Substitutions in a minibinder against an Acidobacteriota ATPase

The target is an ATPase from an Acidobacteriota bacterium, possibly a single domain of it: MIPCDVQRLAHELWDYAELKDKRILNDTHVNTVIDKFVIGQSTYYELLWEQLPARQRAALQALAHRGAAEIYSQTVREEFRLGPASSVQKALQSLDSQDILDRYRGEYFFLDPLLSCWIRTKAV

The starting binder is: GVELEPEEVEVEELDAESILEAFAKAFMEAYNEYRRSGRPVRAILRIRAEEDGEEEVLVLQIDISRLGVEVKRLN

Structure prediction before any mutation:
């Protein structure tokens, strides 16, 4: 589960506004909050991204878009051009050693949840 | 986990702009603590408005962890 979805946050705020009949929420307001946080990190994320090898970038995109559970599957590896499962494992281990990812119960996750959100906004 | 002190914000009206501004501040504090501690963080945000002598309150819970960010309304 990756709960940084703008629609989910907007849904919570829209329910409140509709109940009170005093406020109108829209995607622009929610996007402004999310954009401020992501933009505040954007220069750092761009520099980090440009320094990573292509296989590590692809592994991060796969993780951000499809999650950890099937990242070694043939379907995900083909979708994100990750190569063999051994190459995926090496990429994830390297990202772990760089403190971009960490591992919990055998699955990798982003240490910085905003980085995952930033990656999800990039074209695949 | 780490529980932050509840943040209380008073506004003239409970509207989308005021709610999102208060949320942005509370989220930034929770995010910074998560990055500092490496532990799950829970923050409670209470937004109050008093209009014509009546008090309206919105209570939001922000959870940041390895599973991402979750926000839910408590009232």
């Amino acid at each position: 589960m990756i709960p940084c979805d703008v629609q989910r946050l907007a849904h919570e705020l829209w329910d409140y506004a509709e109940l009170k009949d005093k406020r109108i929420l829209n995607d622009t307001h929610v996007n402004t909050v999310i954009d401020k946080f992501v933009i505040g990190q954007s220069t750092y994320y761009e520099l980090l991204w440009e320094q990573l090898p292509a296989r590590q970038r692809a592994a991060l995109q796969a993780l951000a878009h499809r999650g950890a559970a099937e990242i070694y599957s043939q379907t995900v590896r083909e979708e994100f051009r990750l190569g063999p499962a051994s190459s995926v494992q090496k990429a994830l281990q390297s990202l772990d050693s760089q403190d971009i990812l960490d591992r919990y119960r055998g699955e990798y996750f982003f240490l910085d949840p905003l980085l995952s959100c930033w990656i999800r906004t990039k074209a695949v | 986990g780490v529980e932050l002190e509840p943040e209380e914000v008073e506004v003239e009206e409970l509207d989308a702009e005021s709610i999102l501004e208060a949320f942005a501040k509370a989220f930034m504090e929770a995010y910074n603590e998560y990055r500092r501690s490496g532990r799950p963080v829970r923050a409670i945000l209470r937004i109050r408005a008093e209009e014509d002598g009546e008090e309206e309150v919105l209570v939001l819970q922000i959870d940041i962890s390895r599973l991402g960010v979750e926000v839910k309304r408590l009232n």

All structures here are models, and the effects on binding are computed estimates that no experiment has tested.

Round 1 makes the binder substitutions Y31A and R66L, and predicted binding is reduced. In the starting design, Y31 on the binder's helix hydrogen bonds to target D112 and lies against target D112 and L114, while R66, in a loop, rests on target Y104 and F109. Alanine gives up both ring and hydroxyl, and leucine replaces a long, charged side chain with a shorter, nonpolar one. The variant cannot be placed reliably on the target, and either change could be responsible. The starting design remains the parent sequence, on which the next round builds.

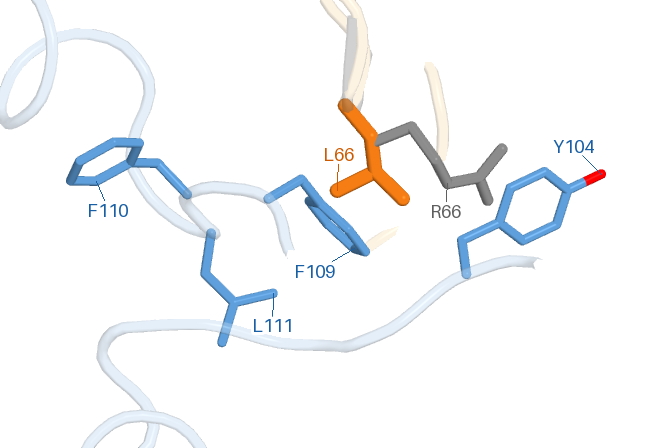
R66L overlaid on the parent pose near target Y104, F109, F110 and L111, with the old side chain in gray, the new one in orange and target residues in blue. Throughout, dashed lines are the polar contacts of just the one model drawn; the text follows the consensus of the predictions, so the two can differ.

Round 2 combines L20F and L58S, and the calculation disfavors the pair. Binder L20, in the helix, sits against target L13, H29 and V33, where a rigid phenyl ring may be hard to accommodate. Binder L58, in the third strand, has no consistent contact with the target, though a serine there could affect the binder's own packing. The model finds no dependable binding arrangement, and both substitutions are dropped.

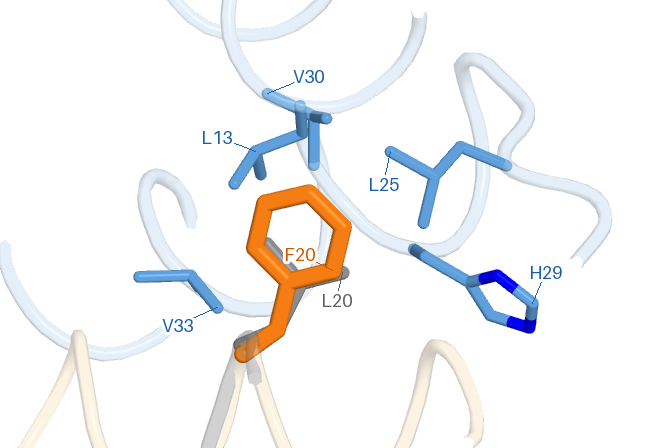
L20F overlaid on the parent pose, with target L13, L25, H29, V30 and V33.

Round 3 tests L20V alone, which is expected to give a weaker binder. Valine is hydrophobic like leucine, but it is shorter and branches next to the backbone, so it may fall short of target L13, H29 and V33 and sit less comfortably in a helix. Its placement on the target is uncertain, and L20 stays.

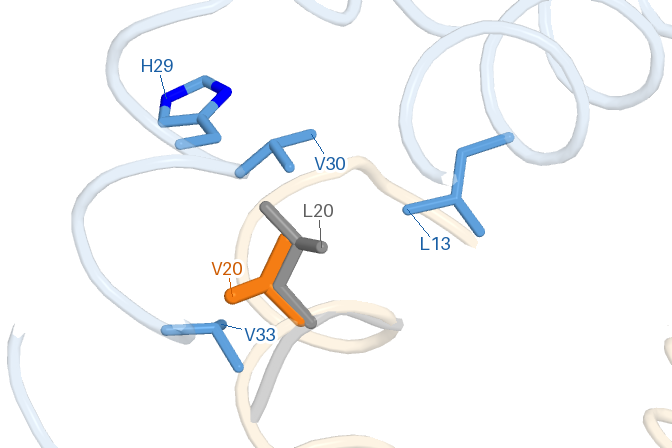
L20V superimposed on the parent pose beside target L13, H29, V30 and V33.

In round 4 the substitution is L20F by itself, and the predicted effect is negative. The leucine's contacts with target L13, H29 and V33 again give way to a poorly defined complex. Phenylalanine is therefore enough to produce a loss without L58S, whose own effect remains unknown. With both a smaller and a larger hydrophobic residue disfavored, shape seems to matter at this position. The parent sequence is kept.

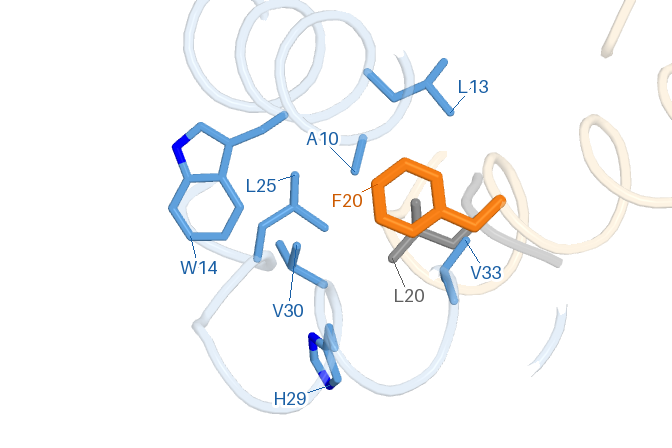
L20F among target residues including L13, L25, H29, V30 and V33.

Round 5 introduces F27Y, and predicted binding is reduced. F27 extends from the binder's helix onto target F37 and L114, both nonpolar. Tyrosine adds only a hydroxyl, yet no reliable pose emerges. A likely explanation is that this patch offers the polar group neither room nor a hydrogen bonding partner. F27 is retained.

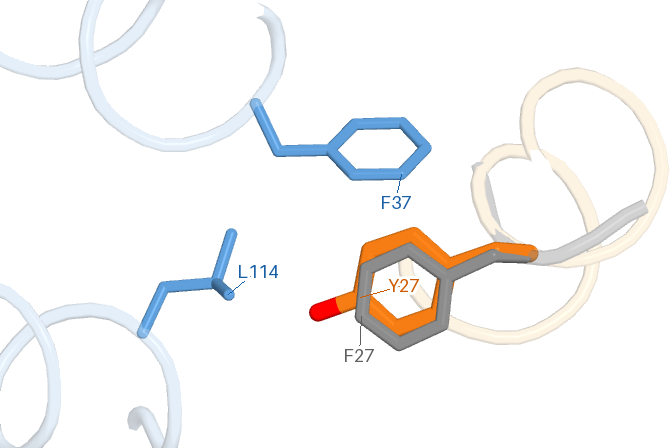
F27Y overlaid on the parent pose next to target F37 and L114.

Round 6 makes Y31R, which is disfavored by the calculation. Arginine could in principle pair with target D112, to which the tyrosine donates a hydrogen bond, but the modeled complex loses its definition. The tyrosine also lays a flat ring against target D112 and L114, and a flexible, charged chain is probably a poor replacement for that. The parent sequence keeps Y31.

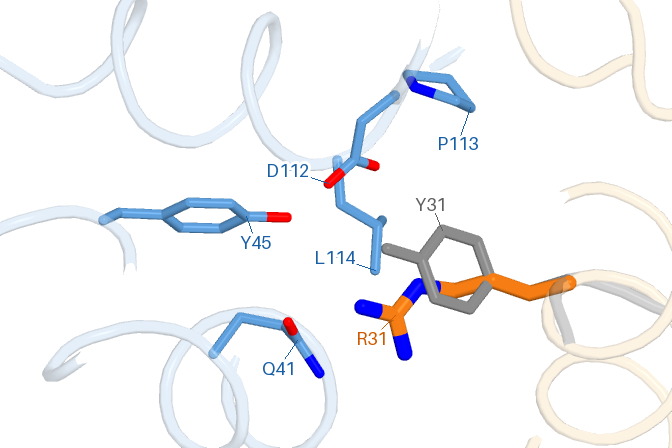
Y31R placed on the parent pose, with target Q41, Y45, D112, P113 and L114.

Round 7 tries A24Q, and predicted binding is essentially unchanged. The alanine, in the binder's helix, touches target V33 and F37. Glutamine keeps the contact with V33 and loses the one with F37, while binder Y31 picks up contact with F37. These changes may offset each other, and the position appears to tolerate a longer, polar residue. The substitution is not carried forward.

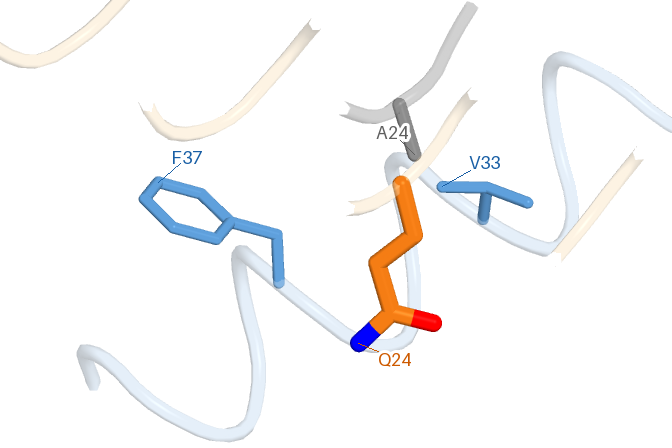
A24Q beside target V33 and F37.

Round 8 pairs R66K with L67Y in the same binder loop, and the predicted effect is neutral. Lysine lies on target Y104 and F109 just as arginine does, which suggests that either long, positively charged side chain suits these aromatic rings. Binder L67 only grazes target M1, I2 and P3, and the tyrosine makes similarly faint contact with target M1 and Y104. The parent sequence stays as it is.

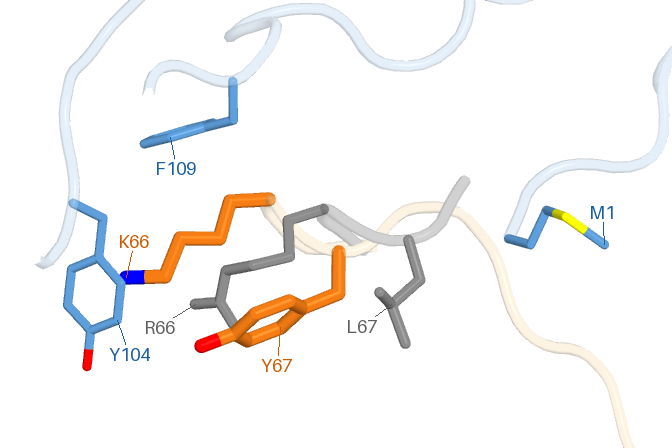
R66K and L67Y with target M1, Y104 and F109.

Round 9 brings D15N and L20T, and the variant is expected to be a weaker binder. D15, in the loop before the binder's helix, lies against target R23, and asparagine removes a negative charge beside that arginine. Threonine at binder position 20 has the same short, branched shape as valine and may likewise fit poorly against target L13, H29 and V33. No dependable pose is found and the two effects cannot be separated. Neither substitution is kept.

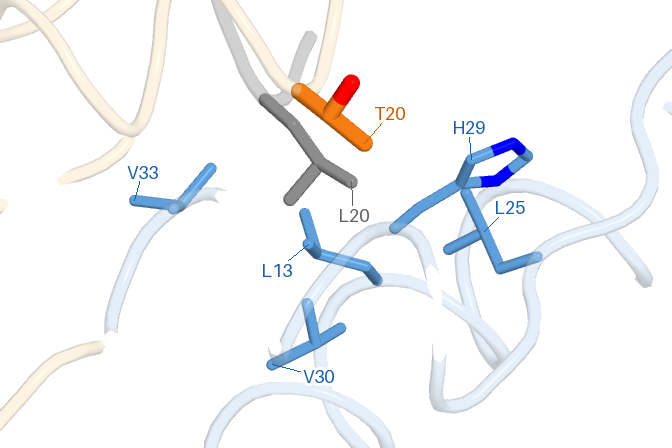
L20T overlaid on the parent pose near target L13, L25, H29, V30 and V33.

Round 10 combines L20Q and R73H, and predicted binding is improved. Binder Q20 touches target H29 but no longer reaches L13 or V33. In the binder's fourth strand, R73 had rested on target Y16, whereas H73 has no persistent contact. The binder shifts on the target, and the salt bridge between binder E56 and target R23 disappears. These losses do not explain the improvement, and neither substitution can take the credit alone. Glutamine does resemble leucine in being neither branched next to the backbone nor as bulky as a ring, which may be why it fits here. The variant becomes the parent sequence.

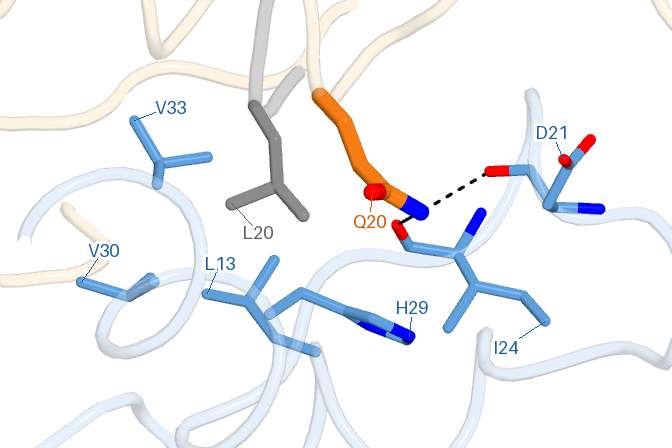
L20Q with target residues including L13, H29, V30 and V33.

Round 11 makes V2A and S18N, with no appreciable change in predicted binding. V2, near the binder's N terminus, touches target Y104, and the smaller alanine loses that contact. Binder position 18, in the helix, has no regular partner on the target as either serine or asparagine. The V2 contact thus seems dispensable, and the parent sequence is left alone.

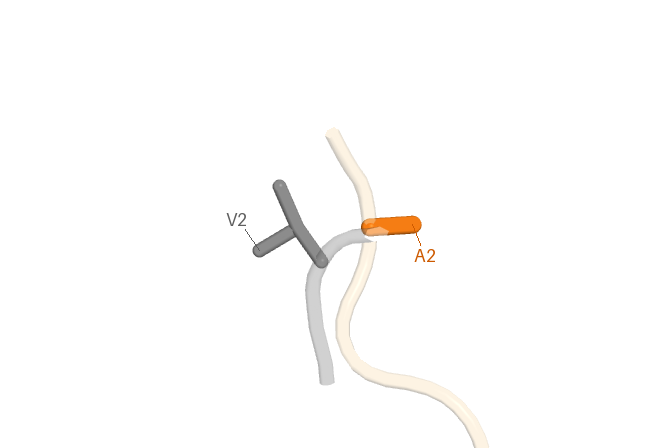
V2A with the old binder overlaid on the new pose, where no target residue is near enough to be drawn.

Round 12 introduces S18G and F27E, and the predicted effect is strongly negative. In the current parent, binder F27 nestles against target I34, F37 and L114. Glutamate would put a charge into this hydrophobic patch, a plausible cause given that even tyrosine is disfavored there. Binder S18 makes no lasting target contact, but glycine could add to the damage by loosening the helix. The complex cannot be modeled with confidence, and both substitutions are discarded.

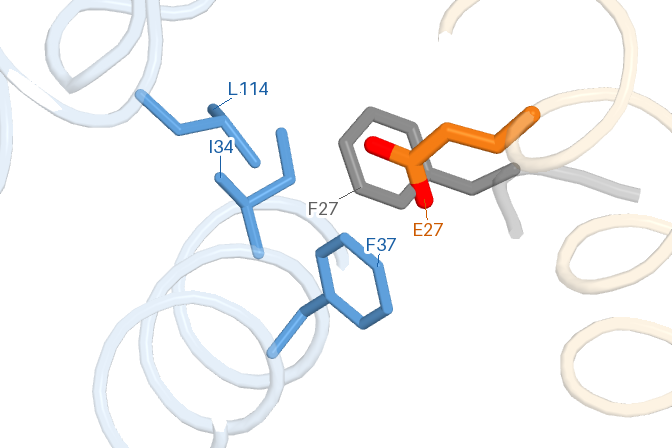
F27E superimposed on the parent pose, with target I34, F37 and L114.

Round 13 tests R66G, and the calculation disfavors it. Without a side chain at this position, the binder loop loses its contacts with target Y104 and F109 and only brushes target F110, and the pose moves. Since lysine preserves those contacts, the loss probably reflects the need for a long side chain across the rings, though glycine may also make the loop more flexible. R66 stays.

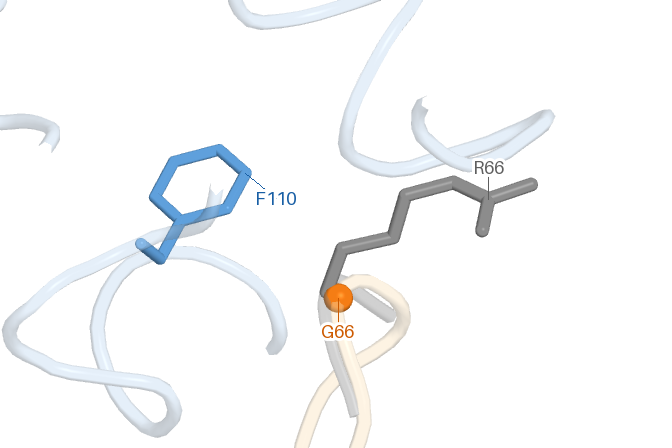
R66G near target F110, with the old binder overlaid on the new pose.

Round 14 pairs V2M with Y31V, and the variant is expected to be a much weaker binder. Binder Y31 here touches target F37, D112 and L114 and hydrogen bonds to D112. Valine can neither form that bond nor cover the same surface. Methionine replaces binder V2 beside target Y104, and no trustworthy pose results. The earlier rounds at these positions make Y31V the likelier cause, although it is not isolated. The parent sequence is unchanged.

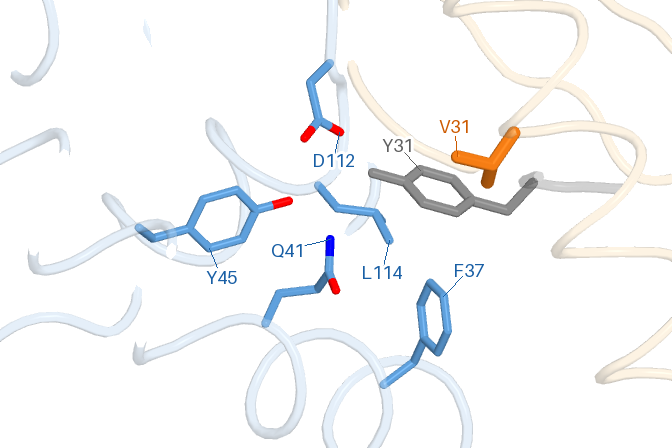
Y31V overlaid on the parent pose among target F37, Q41, Y45, D112 and L114.

Round 15 makes M28E and L67Y, and the pair is favored by the calculation. In the binder's helix, E28 touches target F37 as methionine did, perhaps through the nonpolar part of its side chain. Binder L67 had no stable contact, and Y67 only skims target D5 and Y104. The larger changes come elsewhere as the pose shifts: binder Q20 gains a hydrogen bond to target H29, and binder V69 settles against target V6. These may account for the gain, but it cannot be assigned to either substitution, since L67Y was previously tried only with R66K and in a different parent. Both enter the parent sequence.

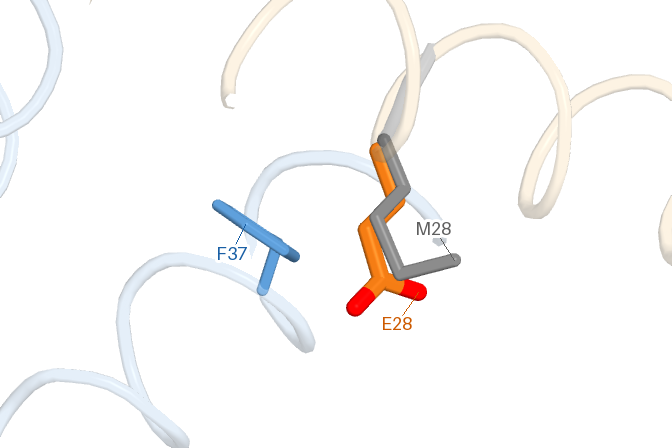
M28E next to target F37.

Round 16 tries E70S, and the predicted effect is positive. E70, in the binder's fourth strand, lies against target Q7, which the serine hardly reaches. The binder repositions and gains hydrophobic contacts, with binder V69 meeting target P113, binder V71 meeting target V6, and binder I19 meeting target H29. Removing a larger, charged side chain probably lets the strand approach the target more closely. E70S is added to the parent sequence.

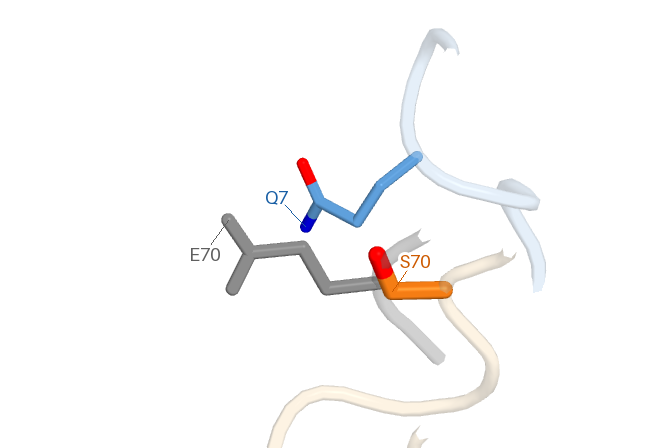
E70S beside target Q7.

Round 17 combines F23V and Y31L, and predicted binding is greatly reduced. F23, in the binder's helix, covers target V30, V33 and I34, a hydrophobic surface that valine is probably too small to span. Leucine at binder position 31 could still offer a nonpolar contact to target L114, but it cannot hydrogen bond to D112. The binder has no well-defined position on the target, and the share of each change is unknown. Both are rejected.

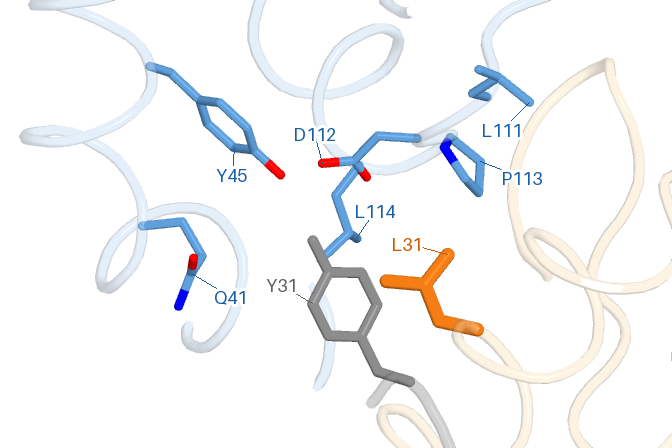
Y31L with target Q41, Y45, L111, D112, P113 and L114.

The best design is the parent sequence from round 16, which carries L20Q, M28E, L67Y, E70S and R73H. It has a confidently modeled interface and is expected to be a much stronger binder than the starting design. Its sequence is: GVELEPEEVEVEELDAESIQEAFAKAFEEAYNEYRRSGRPVRAILRIRAEEDGEEEVLVLQIDISRYGVSVKHLN

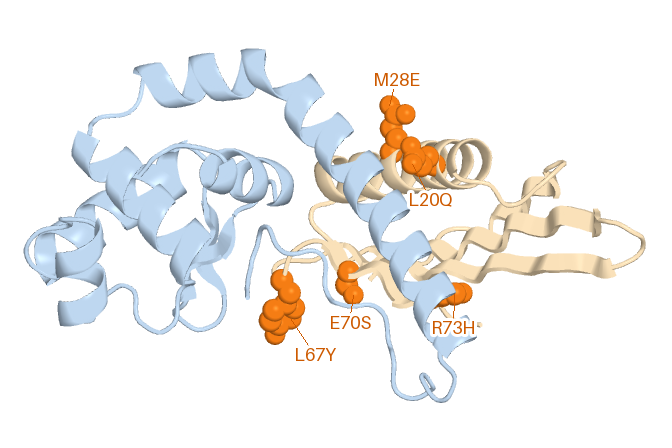
The final complex, with the target in pale blue, the binder in pale orange and the side chains that differ from the start as orange spheres.

Against this target, the predictions favor a binder helix that lays aromatic side chains along a hydrophobic surface: F23 on target V30, V33 and I34, and F27 on target I34, F37 and L114. Binder Y31 supplies both a ring and a hydrogen bond at target D112, accompanied by a salt bridge from binder R35, while binder Y34 rests on target P113. At binder position 20, the favored design has a glutamine that hydrogen bonds to target H29 and touches T32 and V33. Binder position 66 is best served by arginine or lysine across target Y104 and F109.

The calculation also favors a small residue at binder position 70, within a strand that runs close to the target. There, binder V69 forms a backbone hydrogen bond with target Q7 and touches P113, binder V71 meets target V6 and V30, and binder H73 and the nearby N75 hydrogen bond through the backbone to target R23. These contacts appear in the model, but their separate contributions are untested.

Polar residues appear to be tolerated at binder positions 24 and 28. The predictions argue against a polar or charged group at binder position 27, any of the tested replacements for Y31, a bulky ring or a short, branched side chain at position 20, and glycine at position 66. Shrinking F23 also looks risky, although it was tried only together with Y31L.